# Designing an antibody against a WSC domain-containing protein

The target is the WSC domain-containing protein of *Phanerochaete carnosa*.

Target sequence: MPCAIDNPQRVLANAIVSYLPGNTPYACTTLCAGKDYAYAGVEYGDECYCGTGYVDGVMPPAAELSDCSMLCSGGYYYYCGGSWRMQIYKFT

Starting antibody Fv, numbered sequentially along each chain: VH: EVQLVESGGGLVQPGGSLRLSCAASGFTFSNYSMTWVRQAPGKGLEWIGYIMGSSGITYYASWAKSRSTISRDTSKNTVYLQMGSLRAEDMAVYYCARDGHANPSEREAWGQGTTVTVSS VL: AIRMTQSPSSFSASTGDRVTITCQASESVYGDLSWYQQKPGKAPKLLIYYASYLQSGVPSRFSGSGSGTDFTLTISSLQPEDFATYYCAQDYDSSPDFLVFGGGTKVEIK

Structure prediction before any mutation:
Amino acid sequence: MPCAIDNPQRVLANAIVSYLPGNTPYACTTLCAGKDYAYAGVEYGDECYCGTGYVDGVMPPAAELSDCSMLCSGGYYYYCGGSWRMQIYKFT
Amino acid sequence: EVQLVESGGGLVQPGGSLRLSCAASGFTFSNYSMTWVRQAPGKGLEWIGYIMGSSGITYYASWAKSRSTISRDTSKNTVYLQMGSLRAEDMAVYYCARDGHANPSEREAWGQGTTVTVSS
Amino acid sequence: AIRMTQSPSSFSASTGDRVTITCQASESVYGDLSWYQQKPGKAPKLLIYYASYLQSGVPSRFSGSGSGTDFTLTISSLQPEDFATYYCAQDYDSSPDFLVFGGGTKVEIK
């Protein structure tokens, strides 16, 4: 999902958060894949979420892409979500 | 045990500048973003900007961007606000606050503020 | 930029009253709205985040509701320590500004 609406209960199932000073979509997906998670999400610039799927198997609501406009902590060339906005990557 | 202590307020002249400090303790400094907010006498709260604790990337309110710089010294657990071209409307109490979006229940921590007075 | 309008700007109330304060955003902020309490000479204190989630240590008489553009803070039974000014704030990052406060609502002793 290019930009999902998150909430305090979280939209990724069994989510674990890491604060990455070098956060990017690539860094976060690499971290989560290395931990055998199938889902990764970047939010609020430096937050990296690893999860096992969507909570209750339901895709979160989509937001406008412009809502995911916070710069990644890992560089000026990437966006890493926003306030309660997660960019979600699934990998197999 | 979480503490934020602002300092550096005082009397400044119009056209001058301010340089404020926010010393933090009681938490892992790099895990939290820090925010500056001000309040003019008898007025509401006004966001100035924030600095990301993990990377030092800064964001500013549109009105503040041209004359403000937020920075940090991680060895001193301190965030700074510099603002130039001061005017009467910049007279305010300036607060720093901790912002921990990943765990919102730990988000709140505010300093007691430092007062900037702009002479006429 | 998104404008935040609070109503009322002030009012008088008695201990035990049910108090309702409203906040309206000029554009949808979804659930990205917080409520703060401020007493004179003190820093603001976060009460409610994401429209309806109670901050740790805040009494359960405080509650928040709403989504999109219309939000409400409710105090079910006003206590002496609740006489203060209340601010809503949005942190919806598609706004030009990441954080915008409402004008405040002052709750005074009747």

All structures and changes in binding described here are computed, not measured.

## The heavy- and light-chain loops

Following two mutations, aspartate in place of heavy-chain Ser55 and alanine in place of light-chain Tyr49, the complex is predicted to be far less stable than the starting one. The serine, in CDR-H2, rests against target Ser73, and the framework tyrosine against target Pro8. The mutant cannot be placed reliably on the target, so the new charge and the lost ring both remain suspects. The starting antibody stays as the working design.

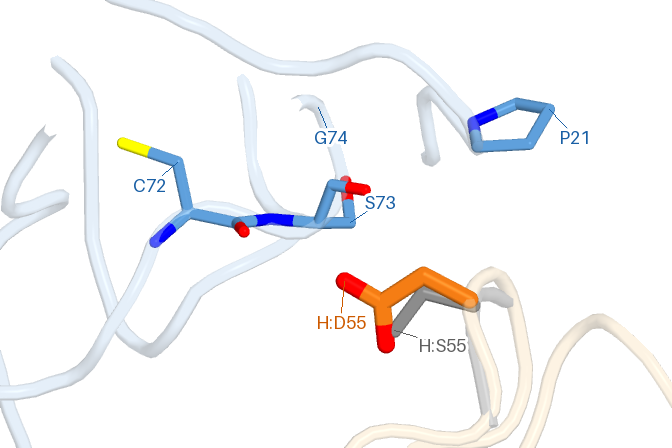
Aspartate (orange) in place of heavy-chain Ser55 (gray), laid onto the earlier pose near target Pro21 and Ser73 (blue). The close-ups each come from a single predicted structure, whose polar contacts are dashed; a bond that most other predictions lack is treated as absent in the text.

With phenylalanine in place of heavy-chain His101 and tryptophan in place of light-chain Tyr30, predicted engagement of the target is far worse than in the working design. The CDR-H3 histidine sits among target Glu43, Tyr44, Glu47 and Trp84, hydrogen bonding to Glu47 and the Trp84 backbone. The CDR-L1 tyrosine touches target Ile5 and Arg85. No dependable structure emerges, but phenylalanine cannot make the histidine's side-chain hydrogen bonds, which may contribute.

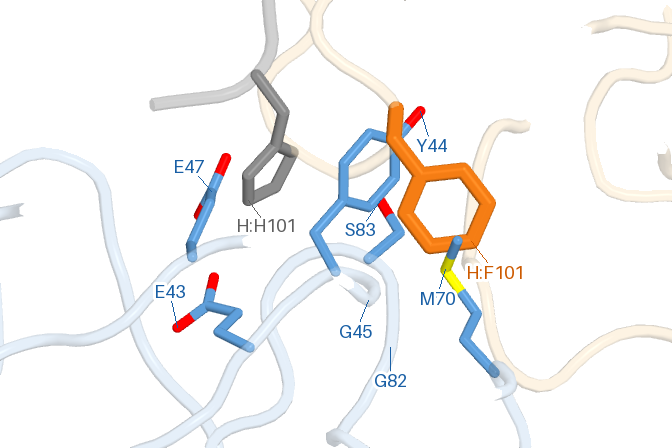
Phenylalanine in place of heavy-chain His101, laid onto the earlier pose near target Glu43, Tyr44 and Glu47.

Within the binder, arginine in place of heavy-chain Met52 and tyrosine in place of light-chain Ser94 decrease predicted affinity. The methionine lies against target Gly45 and Asp46, and the CDR-L3 serine hydrogen bonds to target Asp67. Arginine might seem a natural partner for target Asp46, but the mutant's position is too uncertain to show any pairing.

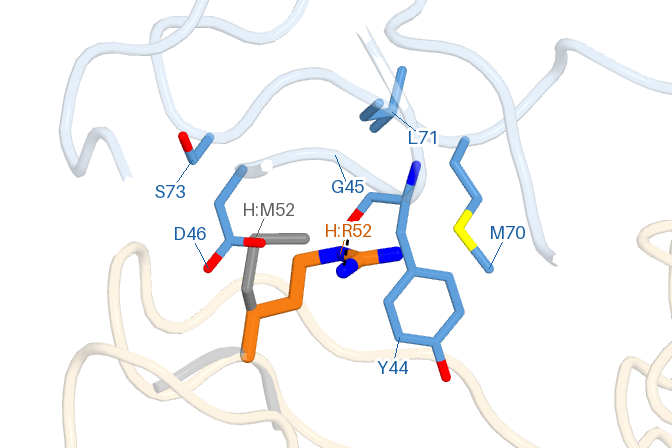
Arginine in place of heavy-chain Met52, with target Gly45, Asp46 and Met70.

Alanine in place of heavy-chain Ser33 and asparagine in place of light-chain Gly31, one in each CDR1, strengthen predicted binding. Neither position keeps a steady hold on the target before or after, and some packing against target Asp46, Asp67 and Met70 disappears elsewhere. The contacts do not explain the gain, although a change in loop shape might. Both mutations enter the working design.

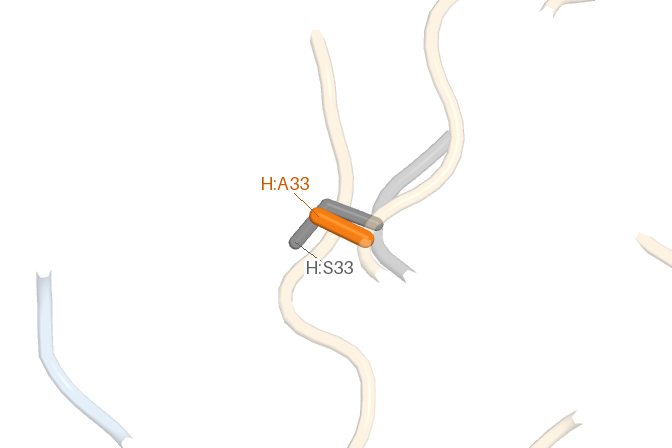
Alanine in place of heavy-chain Ser33, with no target residue close enough to draw.

Following the introduction of serine in place of light-chain Tyr50 and threonine in place of light-chain Asp91, the modelled complex is less stable. The CDR-L2 tyrosine hydrogen bonds to the backbone of target Asp6 and covers Asn7, Pro8 and Trp84, whereas the short serine reaches only Pro8. In CDR-L3, the aspartate's hydrogen bond to target Ser83 gives way to a glancing contact. Either loss could matter.

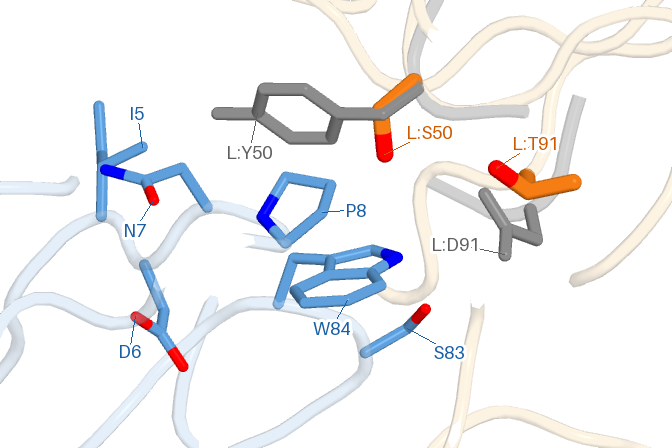
Serine and threonine in place of light-chain Tyr50 and Asp91, with target Asp6, Pro8, Ser83 and Trp84.

With arginine in place of both light-chain Tyr30 and Tyr53, the target is predicted to be engaged far less well. In the working design these rings lie against target Ile5 and Pro8, respectively. Flexible, charged side chains probably suit such nonpolar partners poorly, though there is no trustworthy mutant structure to check.

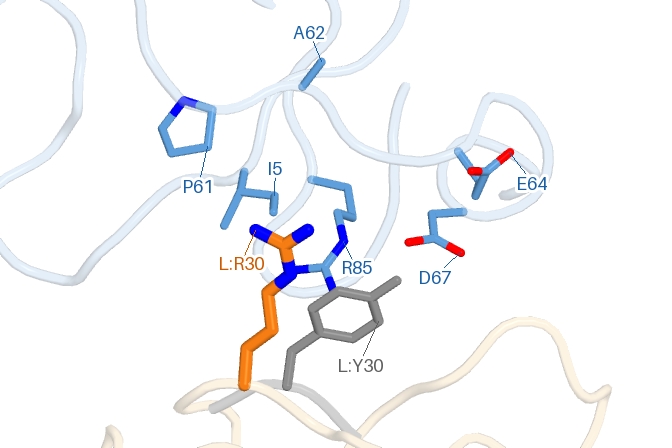
Arginine in place of light-chain Tyr30, with target Ile5, Glu64, Asp67 and Arg85.

Within CDR-H2, glutamate in place of heavy-chain Met52 and leucine in place of heavy-chain Ser55 greatly decrease predicted affinity. Both original residues touch target Ser73, and the methionine also meets Gly45 and Asp46. Repulsion between glutamate and target Asp46 is plausible, as is crowding by leucine, but the mutant's placement is unresolved.

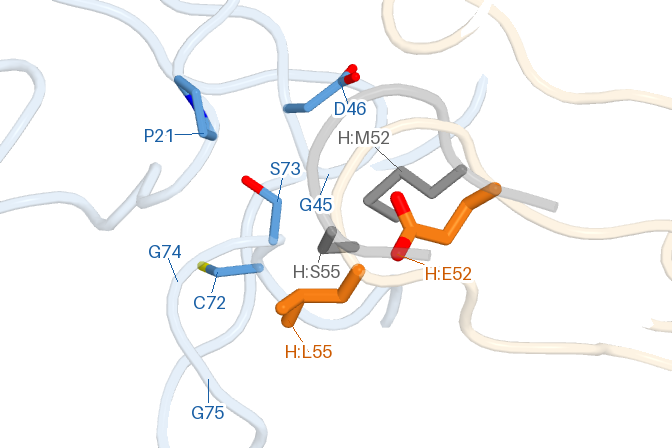
Glutamate and leucine in place of heavy-chain Met52 and Ser55, with target Gly45, Asp46 and Ser73.

## Around target Tyr44 and Trp84

Leucine in place of light-chain Tyr49, a lone framework mutation, strengthens predicted binding. Where tyrosine touches target Pro8, leucine settles against target Trp84, whose broad ring suits a branched hydrophobic partner. Heavy-chain Arg107 also gains a hydrogen bond to target Tyr44, so part of the benefit may be indirect. The leucine joins the working design.

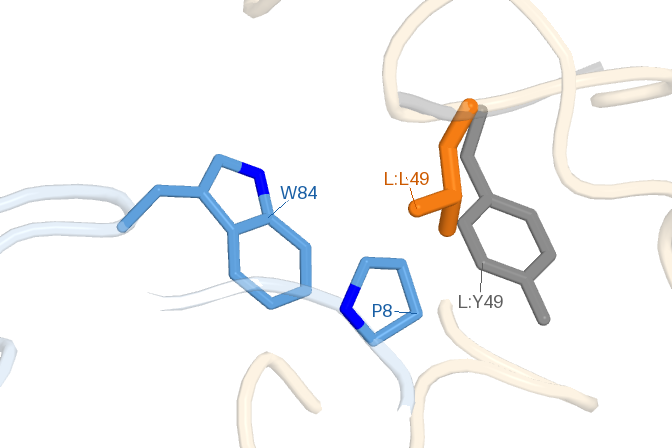
Leucine in place of light-chain Tyr49, with target Pro8 and Trp84.

Following the mutations to asparagine in place of heavy-chain Tyr59 and tyrosine in place of heavy-chain Arg107, the computed complex is less stable. The original residues hydrogen bond to the target's Leu71 backbone and Tyr44, respectively. Asparagine makes no lasting contact, and the new tyrosine only grazes target Tyr44, Ser83 and Trp84. Both replacements may lack the reach or geometry for those bonds.

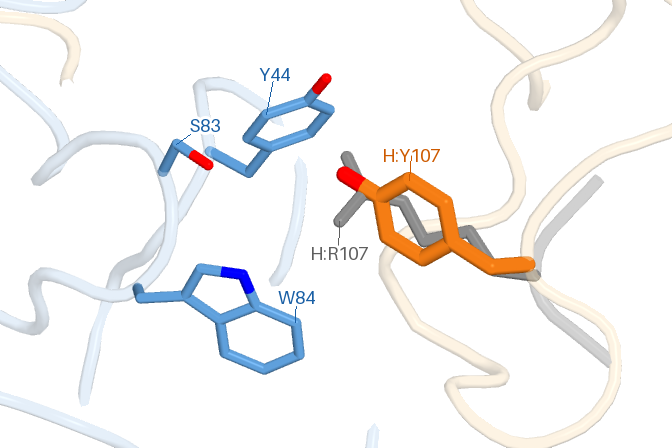
Tyrosine in place of heavy-chain Arg107, with target Tyr44, Ser83 and Trp84.

With leucine in place of heavy-chain Met52 and glutamate in place of light-chain Asp32, modelled engagement is worse. Glutamate keeps the aspartate's salt bridge to target Arg85 and its contact with Trp84. Leucine meets target Met70 instead of Gly45, Asp46 and Ser73. That shift is the more visible change, but this design cannot separate the two mutations.

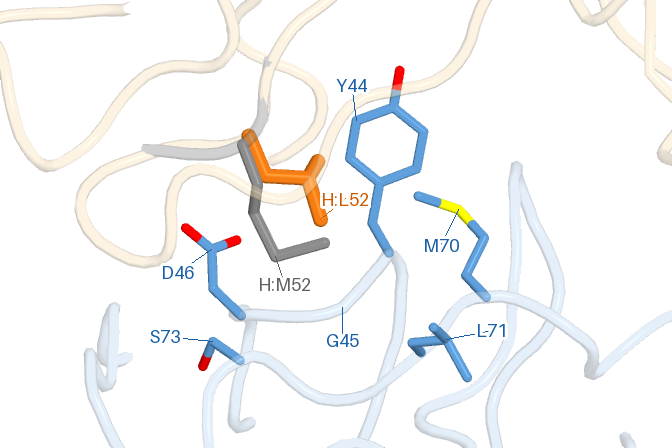
Leucine in place of heavy-chain Met52, with target Gly45, Asp46, Met70 and Ser73.

Within CDR-H3, leucine in place of heavy-chain Arg107 sharply decreases predicted affinity. The hydrogen bond to target Tyr44 disappears, and leucine finds no steady partner. Heavy-chain His101 and Ala102 also lose packing against target Glu47 and Val17, respectively, suggesting that the long, polar arginine helps position the whole loop.

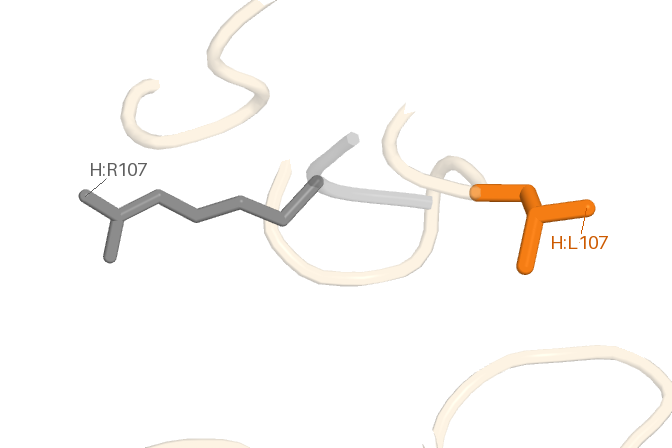
Leucine in place of heavy-chain Arg107, with the old binder laid onto the new pose and no target residue near enough to draw.

Phenylalanine in place of heavy-chain Met52, together with tyrosine in place of light-chain Leu49, weakens predicted binding. Phenylalanine trades the methionine's partners for target Tyr44 and Met70. The restored tyrosine contacts target Pro8 instead of Trp84, and heavy-chain Arg107 loses its bond to target Tyr44. Because this undoes the earlier favorable mutation, the decline cannot be pinned on phenylalanine.

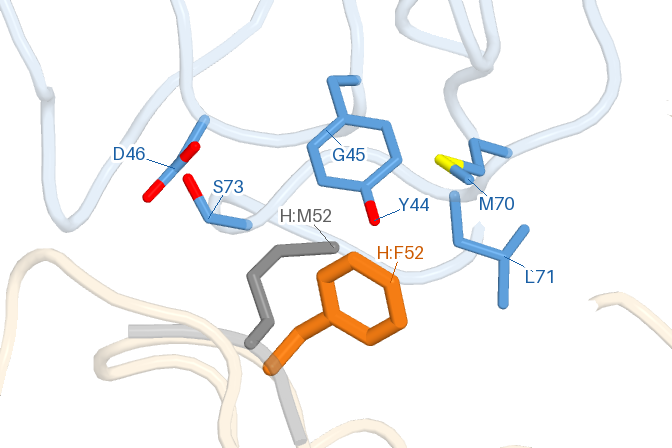
Phenylalanine in place of heavy-chain Met52, with target Tyr44, Asp46 and Met70.

## The CDR3 loops and their neighbors

Following a single mutation, alanine in place of heavy-chain His101, the complex is predicted to be far less stable. A methyl group cannot reproduce the ring's packing among target Glu43, Tyr44, Glu47 and Trp84, or its hydrogen bonds, and no reliable arrangement is found. Taken with the phenylalanine design, this suggests that the site needs polarity as well as bulk.

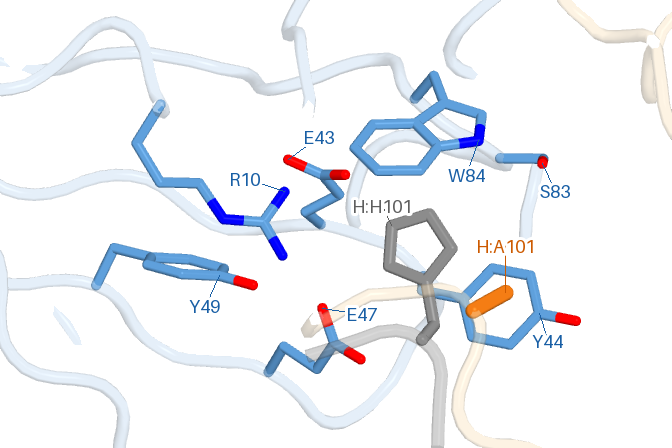
Alanine in place of heavy-chain His101, with target Glu43, Tyr44, Glu47 and Trp84.

With tryptophan in place of heavy-chain Asn103 and leucine in place of light-chain Asp91, predicted engagement is far worse. The asparagine merely brushes target Arg10, while tryptophan lies against target Val17 and Tyr19 and hydrogen bonds to the latter. Leucine, however, cannot keep the aspartate's bond to target Ser83 and scarcely reaches it. New contacts at one position do not guarantee a better design.

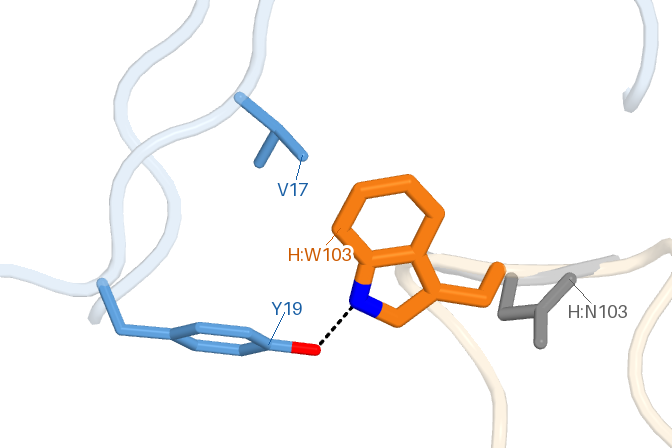
Tryptophan in place of heavy-chain Asn103, with target Val17 and Tyr19.

Within CDR-L3, threonine in place of light-chain Asp91, now on its own, decreases computed affinity. The hydrogen bond to target Ser83 again fades to a faint contact, and heavy-chain Arg107 loses its bond to target Tyr44. New heavy-chain hydrogen bonds to target Asp46 and Tyr19 apparently do not compensate. Threonine is polar too, so aspartate's shape or charge probably matters.

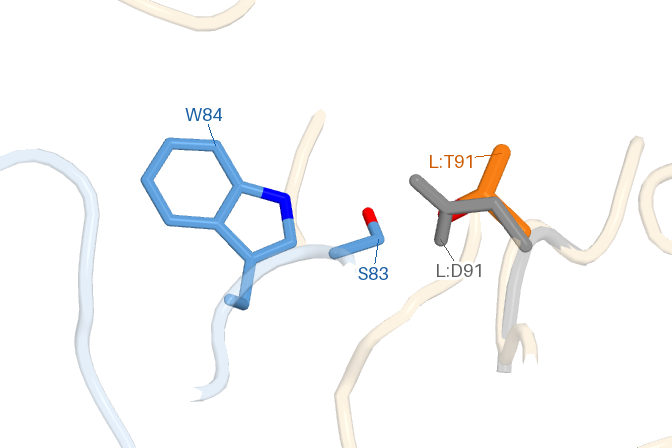
Threonine in place of light-chain Asp91, with target Ser83 and Trp84.

Valine in place of heavy-chain Asn31, paired with lysine in place of heavy-chain Asp99, greatly weakens predicted binding. Valine preserves the asparagine's contact with target Tyr19. Lysine loses the aspartate's packing and hydrogen bond with target Tyr44, and the bond from heavy-chain Arg107 goes too. The charge reversal is the likelier cause, though it is not isolated here.

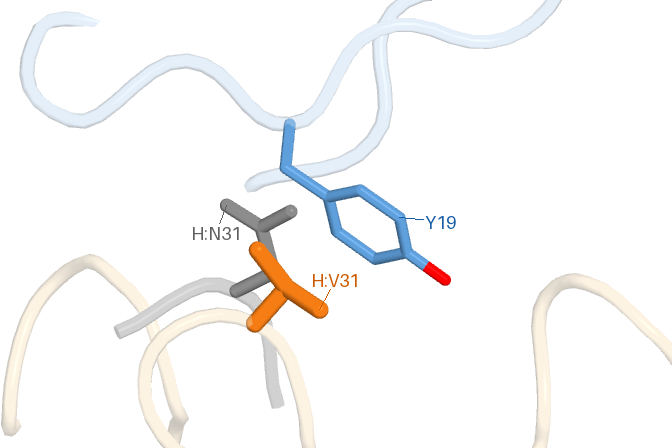
Valine in place of heavy-chain Asn31, with target Tyr19.

Following the change to glutamate in place of heavy-chain Pro104, the modelled complex is far less stable. Glutamate retains the contact with target Pro8 and adds a hydrogen bond to the Gln9 backbone, but heavy-chain Arg107 loses its bond to target Tyr44. The local contacts do not account for so large a drop; proline's rigidity may help hold CDR-H3 in shape.

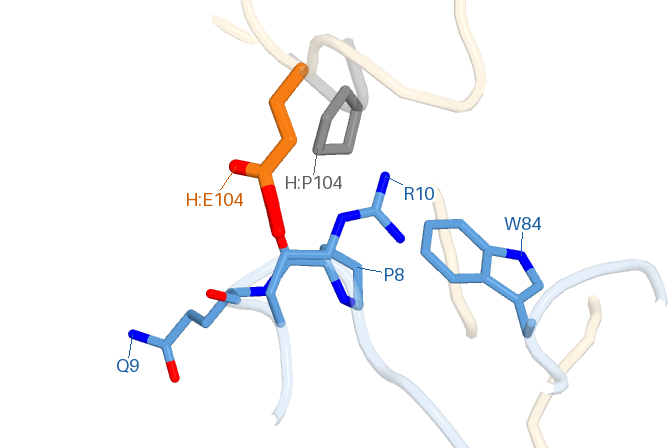
Glutamate in place of heavy-chain Pro104, with target Pro8, Gln9, Arg10 and Trp84.

With phenylalanine in place of heavy-chain Asp99, the target is predicted to be engaged far less well. The ring makes no persistent contact, and target Tyr44 loses its hydrogen bonds to both the aspartate and heavy-chain Arg107. Heavy-chain His101 also exchanges target Glu47 for Ser83. As with lysine, removing the small acidic side chain seems to unsettle a wider polar network.

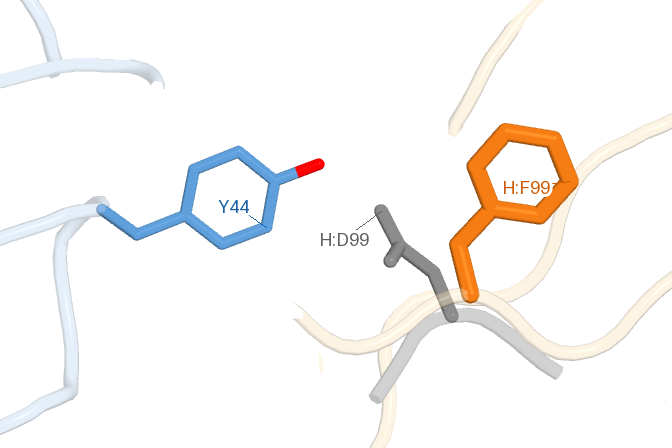
Phenylalanine in place of heavy-chain Asp99, with target Tyr44.

## The whole interface

The best design carries alanine in place of heavy-chain Ser33, asparagine in place of light-chain Gly31 and leucine in place of light-chain Tyr49. It is predicted to bind far better than the starting antibody, and its interface is modelled with confidence.

Final sequence: VH: EVQLVESGGGLVQPGGSLRLSCAASGFTFSNYAMTWVRQAPGKGLEWIGYIMGSSGITYYASWAKSRSTISRDTSKNTVYLQMGSLRAEDMAVYYCARDGHANPSEREAWGQGTTVTVSS VL: AIRMTQSPSSFSASTGDRVTITCQASESVYNDLSWYQQKPGKAPKLLILYASYLQSGVPSRFSGSGSGTDFTLTISSLQPEDFATYYCAQDYDSSPDFLVFGGGTKVEIK

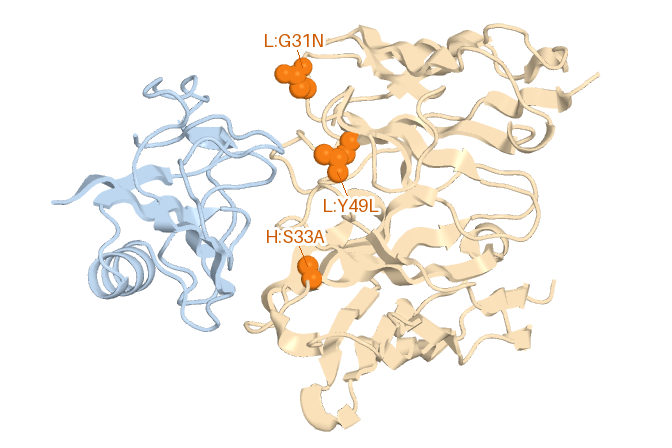
The final complex, with the target pale blue, the binder pale orange and the side chains that differ from the start as orange spheres.

The predictions favor a polar CDR-H3 network: heavy-chain His101 bonding to target Glu47 and the Trp84 backbone, and heavy-chain Asp99 and Arg107 bonding to target Tyr44, with heavy-chain Pro104 perhaps bracing the loop. In the light chain, they favor hydrophobic Leu49 against target Trp84 and Asp91 at target Ser83.

Paired mutations give less direct support for a flexible methionine at heavy-chain 52, a small serine at heavy-chain 55, and tyrosines at heavy-chain 59 and light-chain 30, 50 and 53. Either acidic residue at light-chain 32 keeps the salt bridge to target Arg85.

The predictions argue against nonpolar replacements in the hydrogen-bond network and, more tentatively, against charged side chains facing target Ile5, Pro8 or Ser73. They favor preserving that network over adding contacts at its expense.